User: Which surface of the target does this binder cover? The target is an inhibitor I9 domain-containing protein from Cannabis sativa, and the binder is a 77-residue minibinder.

Target: MAMADENSSSSSIHIIYTEQPPNNEEPKAYHIGILASVLGSEAAAKEALAYSYTNSASGFSAKLTPQQVALLSKDPRVLQVLPNRKMELHSGKNKAIGMLH

Starting binder: DRRRRIYRRLVRKYERLLKKLFPSFKIEFIPVFSEEGGGLIPDVMLRIEGEDPELKAEALMIIQVYVSNIEKEFAAQ

The two are predicted to dock like this:
Amino acid sequence: MAMADENSSSSSIHIIYTEQPPNNEEPKAYHIGILASVLGSEAAAKEALAYSYTNSASGFSAKLTPQQVALLSKDPRVLQVLPNRKMELHSGKNKAIGMLH
Amino acid sequence: DRRRRIYRRLVRKYERLLKKLFPSFKIEFIPVFSEEGGGLIPDVMLRIEGEDPELKAEALMIIQVYVSNIEKEFAAQ
């Protein structure tokens, strides 16, 4: 069947909280490697990656299908996978206040 | 009541963890409560103040993790 999977489509942004990279491995490459393990290639991982969190915590956000979420949830490098929730924040220059939805 | 006390304790636990992870930020978790469908609906209001936008994005990511943990641990009560 030639239909593009319309909603593979069922994919959406998730937060992936990970272990710290081992042996001072470069954090973004570490995150891309984890993501590539379920997407099948580094190129697909780079396209799906929305943000890589590299300073005080290790994690990333990426566009994932439910099947990919399930696979990542079993990866020992992955501590938690969450659907991304929108924050209604009221921000000043250095200040934010709000609630998750 | 006991459920409110449990929720406040969980919120304080994760607020402390977040403060340790981002010591340069002022962070406050404020428990709030409402009633819908005949039951208590706990939630948390978030205040975060700091100058580094990249660290702020990381803090907001970890906040989602910690709020999810609060919700899971409260539901297991």

Advisor: The binder's second helix lies across the target's strands, over Ile15, Tyr17, Tyr53 and Leu82, and reaches the loop from Thr54 to Ser58. Its second strand pairs with the target's tail around Ala96 and Gly98. All structures and outcomes here are computed rather than measured, with each edit's effect inferred from a prediction of the interface.

User: What happens with F22I, M61Y and Q64L? Binder Phe22 touches target Ser56, and binder Met61 touches target Ile15 and Tyr53. Binder Gln64 meets target Leu100 and hydrogen bonds to Asn84 and the Arg85 backbone.

Advisor: This step comes out behind the starting design in the prediction, with no reliable placement of the binder. Leucine cannot make glutamine's side-chain hydrogen bonds, which may matter, but any of the edits could be responsible.

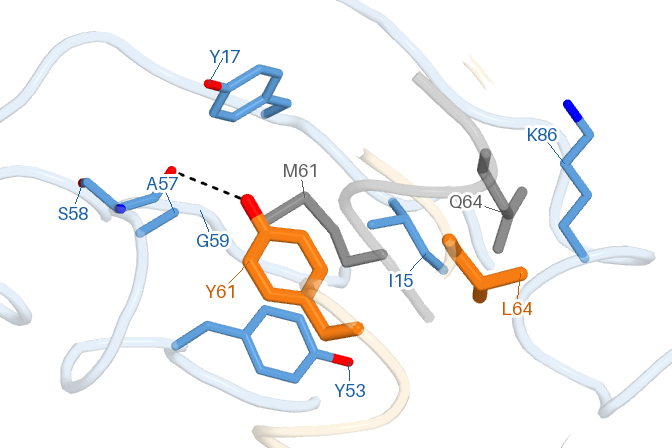
M61Y and Q64L near target Ile15, Tyr17 and Tyr53, with old side chains gray, new ones orange and target residues blue. Each close-up shows one of several predicted models, with close polar atoms joined by dashes; a bond that most other predictions lack is treated as absent in the text.

User: How about L21S with D43W? Binder Leu21 grazes target Ser56, and binder Asp43 rests against target Met99.

Advisor: The pair is computed to be strongly unfavorable, and the binding position becomes uncertain. Serine may weaken the binder's own core, or tryptophan may crowd the paired strands.

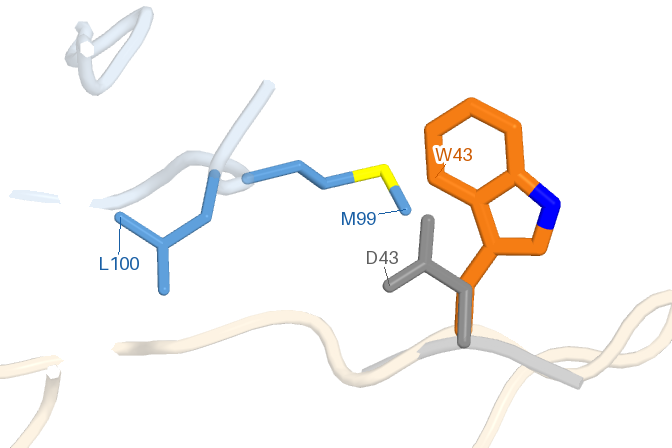
D43W laid onto the earlier design's pose, beside target Met99 and Leu100.

User: What does L46F do? Binder Leu46 touches target Met87 and shares a backbone hydrogen bond with Gly98.

Advisor: It is predicted to boost binding and becomes the current lead. Phe46 keeps both interactions and adds contact with target Leu89, Gly98 and Met99. The broader ring probably fills this hydrophobic patch more fully.

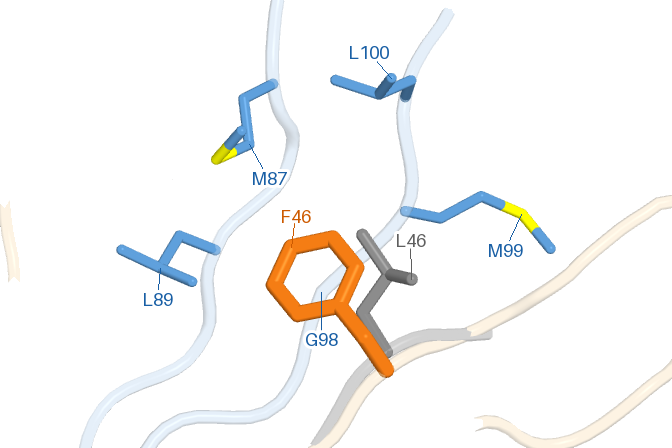
L46F among target Met87, Leu89, Gly98 and Met99.

User: And I62M, V65I and K72R? Binder Ile62 touches target Tyr17 and Ala57, binder Val65 touches target Tyr17 and Leu82, and binder Lys72 skims target Gln80.

Advisor: Together they come out ahead in the prediction, so all three join the current lead. Binder Met62 and Arg72 keep the same partners, while Ile65 also reaches target Ile15. Its extra carbon may improve the packing, though the step isolates no edit.

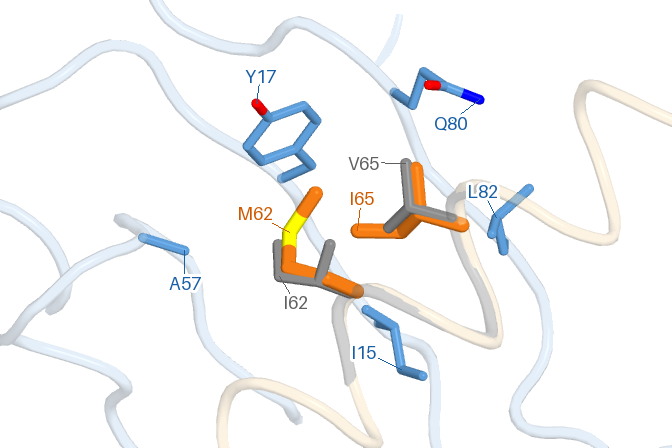
V65I and I62M over target Ile15, Tyr17, Ala57 and Leu82.

User: What about I63W, where binder Ile63 only brushes target Leu100?

Advisor: It is predicted to diminish binding sharply, leaving no dependable model of the complex. So faint a contact explains little; the large ring may disrupt the binder's own packing.

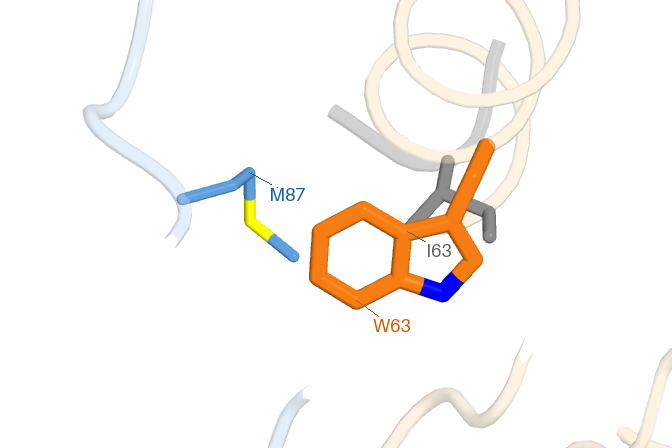
I63W near target Met87.

User: Binder Arg47 lies against target Ile97. How does R47M fare?

Advisor: The prediction is essentially unchanged, and the current lead keeps arginine. Methionine holds on to target Ile97 and adds Lys95, suggesting that the contact needs a carbon chain more than a charge.

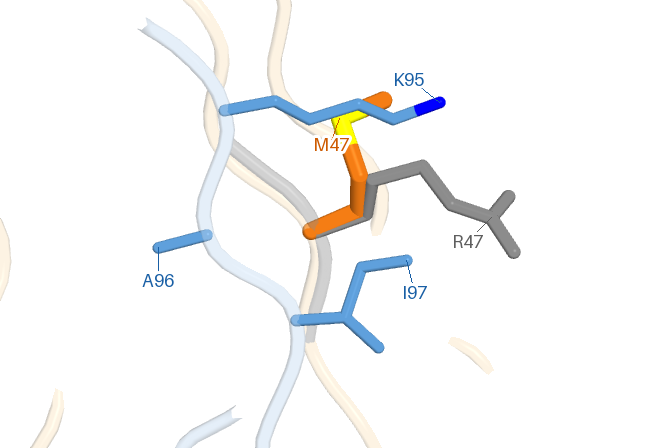
R47M alongside target Lys95, Ala96 and Ile97.

User: What of E58M? Binder Glu58 touches target Tyr53 and Asn55, hydrogen bonding to Asn55 and to the backbone from Thr54 through Ala57.

Advisor: That comes out far behind in the prediction, and the binder has no convincing position. A carboxylate can accept hydrogen bonds from several backbone NH groups in a loop. Methionine cannot reproduce that, so an anchor is probably lost.

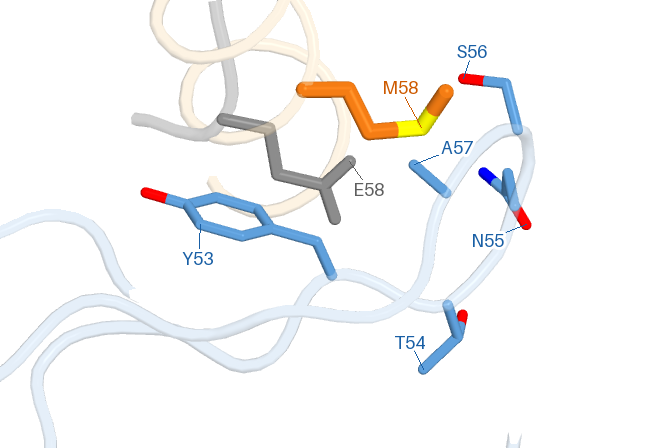
E58M at target Tyr53, Thr54, Asn55, Ser56 and Ala57.

User: How do M45Y and G50T do? Binder Met45 touches target Ile97 and Met99, and binder Gly50 makes a backbone hydrogen bond with target Asn94.

Advisor: They are computed to be unfavorable. Tyr45 loses target Ile97, although Thr50 extends its contact with target Asn94 and binder Lys56 gains bonds to the tail's backbone. The rigid ring may fit poorly, or the loop may need glycine's flexibility.

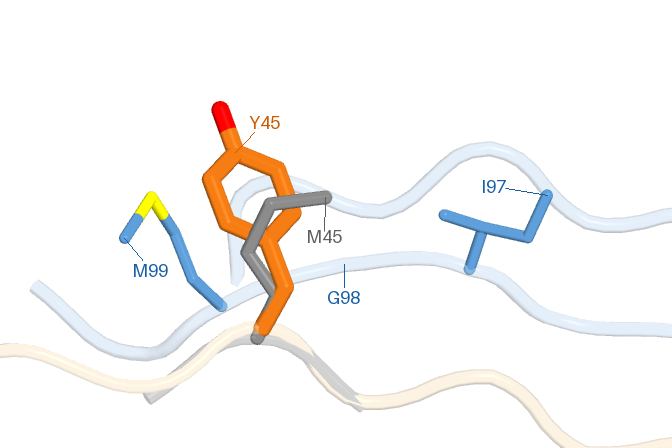
M45Y beside target Ile97, Gly98 and Met99.

User: Consider M62N with I65E. Binder Met62 covers target Tyr17 and Ala57, and binder Ile65 covers target Ile15, Tyr17 and Leu82.

Advisor: In the prediction this falls far behind the current lead, with no trustworthy arrangement of the chains. Burying an amide and a charge against a largely hydrophobic surface is likely costly, though their shares are unknown.

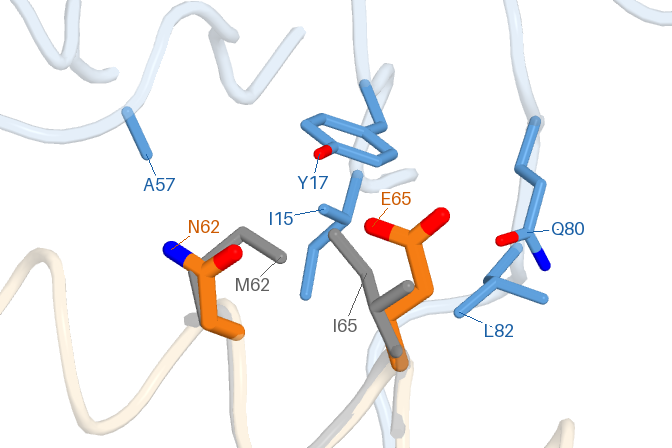
I65E and M62N laid onto the earlier design's pose, near target Ile15, Tyr17, Ala57 and Leu82.

User: And N69I, given that binder Asn69 hydrogen bonds to target Gln80?

Advisor: A large drop in binding is predicted. Isoleucine still touches target Gln80 but cannot hydrogen bond to it, and a bond between binder Lys56 and target Ser91 also disappears. This position seems to want a polar group.

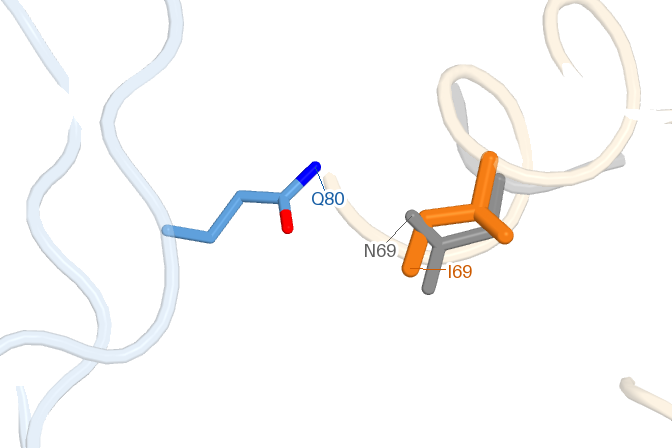
N69I next to target Gln80.

User: What follows from A57P and M61F? Binder Ala57 lightly touches target Tyr51 and Tyr53, while binder Met61 sits on target Ile15 and Tyr53.

Advisor: The step is computed to be favorable, and both edits enter the current lead. Pro57 settles against target Tyr51. Phe61 keeps methionine's partners and adds target Ile16, Tyr17, Ala57 and Gly59, although the binder loses contacts elsewhere with target Asn55, Ser56 and Ser91. The ring's wide coverage is a plausible cause, but proline may contribute. Tyrosine appeared here in an unfavorable step, perhaps because of its hydroxyl or its accompanying edits.

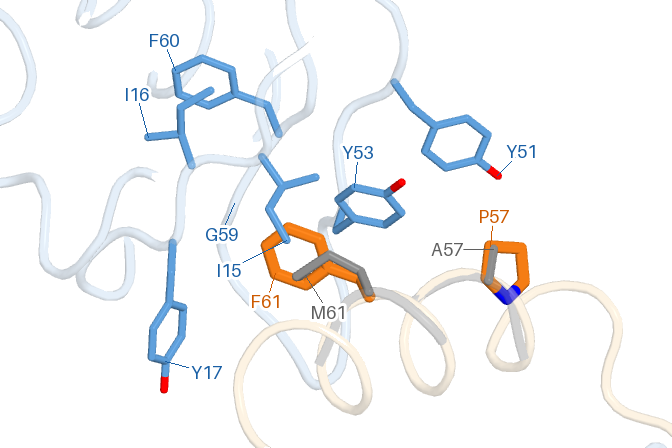
M61F and A57P against target Ile15, Ile16, Tyr17, Tyr51, Tyr53 and Gly59.

User: What about K56E, M62A and N69D? Binder Lys56 grazes target Ser91 and Ala96, binder Met62 touches target Tyr17 and Ala57, and binder Asn69 bonds to target Gln80.

Advisor: These are predicted to diminish binding greatly. Glu56 and Asp69 keep their partners, but Ala62 has no consistent target contact. Some contacts appear elsewhere, while binder Arg47 and Ile48 lose side-chain contact with the tail. A gap over target Tyr17 may be the cause, as may the added negative charge.

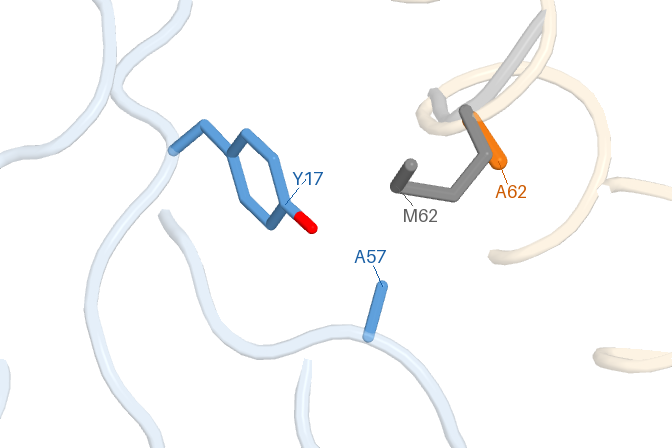
M62A facing target Tyr17 and Ala57.

User: How does Q64W fare? Binder Gln64 now touches target Ile15 and Leu100, besides bonding to Asn84 and the Arg85 backbone.

Advisor: It comes out behind in the prediction. Tryptophan touches all those residues plus target Met87, but the hydrogen bonds vanish, and binder Phe61 and Ile65 lose contact with target Ile16 and Ile15, respectively. Bulk apparently cannot replace those bonds, which also fits the earlier leucine.

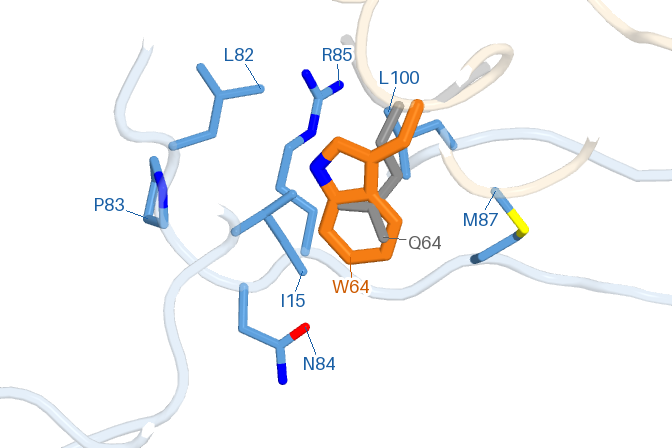
Q64W among target Ile15, Asn84, Arg85, Met87 and Leu100.

User: And I48W with F61I? Binder Ile48 touches target Ala96 and pairs with its backbone, while binder Phe61 spans the patch around target Ile15, Tyr17 and Tyr53.

Advisor: The combination is computed to be highly unfavorable, and the binder's placement is unresolved. Isoleucine may underfill the ring's site, or tryptophan may push the paired strands apart.

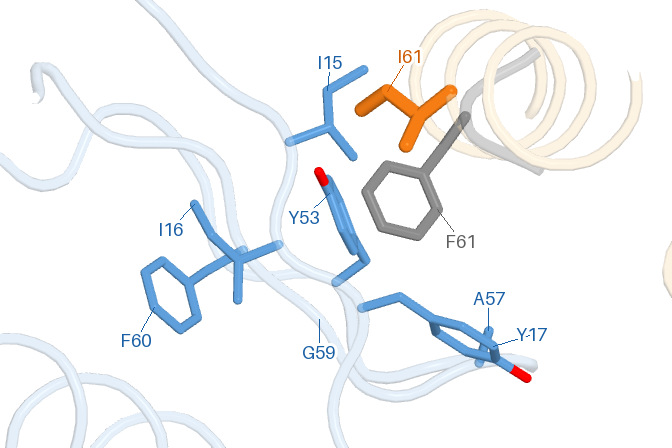
F61I near target Ile15, Tyr17, Tyr53 and Gly59.

User: What do M45Q, R47K and E58D do? Binder Met45 touches target Ile97 and Met99, binder Arg47 touches target Ile97, and binder Glu58 bonds to the target loop from Thr54 to Ala57.

Advisor: They come out about level in the prediction and are not carried forward. Gln45 and Lys47 keep the same partners. Asp58 makes fewer hydrogen bonds but still holds the backbone of target Thr54, Asn55 and Ala57, while nearby binder residues gain contacts. Unlike methionine, it retains the carboxylate, which is probably what counts.

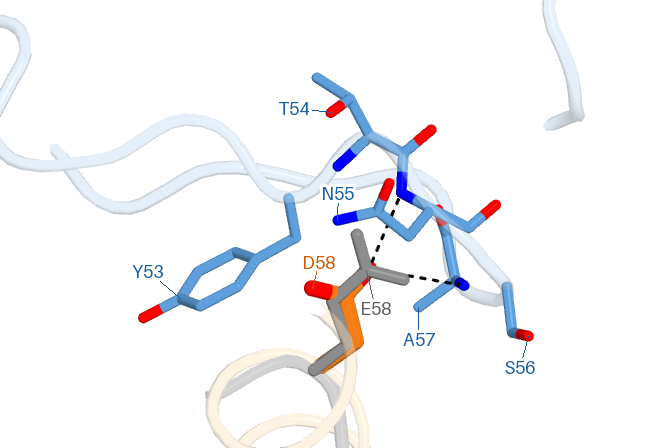
E58D at target Tyr53, Thr54, Asn55, Ser56 and Ala57.

User: How about G50A and L60F? Binder Gly50 bonds to the backbone of target Asn94, and binder Leu60 touches target Met87.

Advisor: Predicted binding diminishes steeply, and no credible complex emerges. Phenylalanine may crowd the space by target Met87. Both replacements of binder Gly50 occur in unfavorable steps, but neither is tested alone.

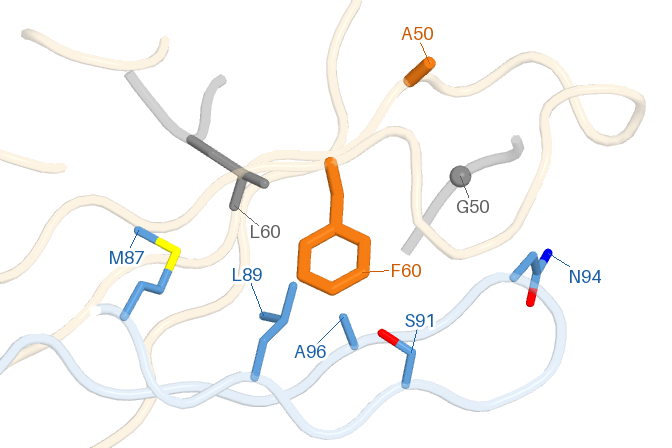
L60F and G50A laid onto the earlier design's pose, near target Met87, Leu89, Asn94 and Ala96.

User: Binder Leu55 just skims target Asn55 and Ser56. What does L55M change?

Advisor: It is computed to be roughly neutral, so leucine stays. Methionine meets both target residues more fully and binder Leu21 regains a backbone bond to target Ser56, but binder Arg47 loses target Ile97. These changes may cancel.

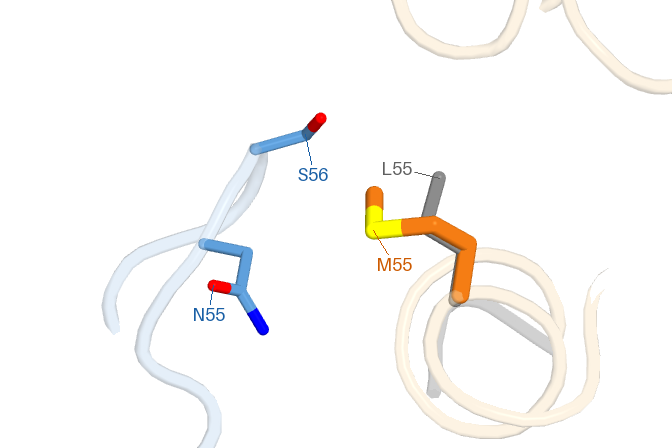
L55M beside target Asn55 and Ser56.

User: And V44E with L55V? Binder Val44 brushes target Met99, and binder Leu55 has that light contact with target Asn55 and Ser56.

Advisor: This step comes out far behind in the prediction. Glu44 forms a salt bridge with target Arg85, but the binder shifts and Val55 has no stable target contact. Binder Asp43 and Met45 lose target Met99, and binder Phe46 loses target Leu89. The new charge may pull the strand out of place, though valine could contribute.

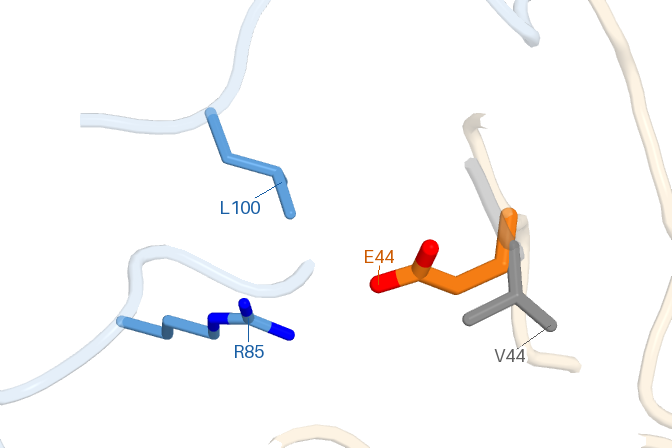
V44E near target Arg85 and Leu100, with the old binder laid onto the new pose.

User: Which design is best overall, and what does this target want?

Advisor: The best carries L46F, A57P, M61F, I62M, V65I and K72R. It comes out far ahead of the start in the prediction, with a confidently modelled interface.

Its sequence: DRRRRIYRRLVRKYERLLKKLFPSFKIEFIPVFSEEGGGLIPDVMFRIEGEDPELKPEALFMIQIYVSNIEREFAAQ

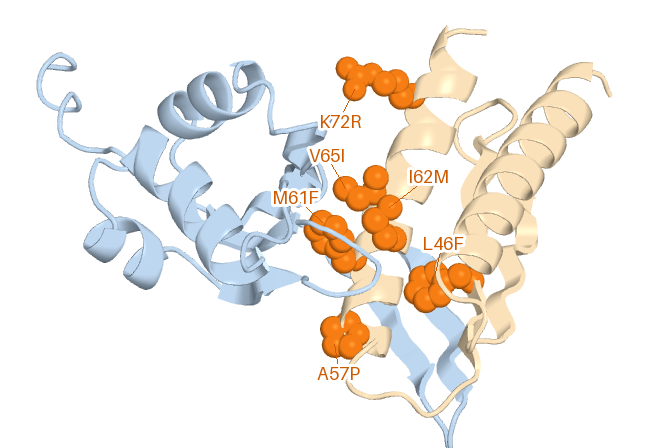
The whole final complex, with the target pale blue, the binder pale orange and side chains that differ from the start as orange spheres.

The predictions favor a binder strand paired with the target's tail, with Phe46 against target Met87 and Leu89. On the binder's helix, they favor a hydrophobic cluster of Phe61, Met62 and Ile65 over target Ile15, Tyr17 and Tyr53, with Pro57 by target Tyr51, although these edits arrive in groups. Around that cluster they favor polar anchors: a carboxylate at binder position 58 for the target's loop, Gln64 for target Asn84 and Arg85, and Asn69 for target Gln80. Binder positions 47 and 55 tolerate methionine without gain.

They disfavor swapping those anchors for hydrophobic side chains and placing tryptophan at binder position 63. Less certainly, they argue against shrinking the cluster or making it polar, replacing binder Gly50, and adding large rings at binder positions 43, 45, 48 or 60.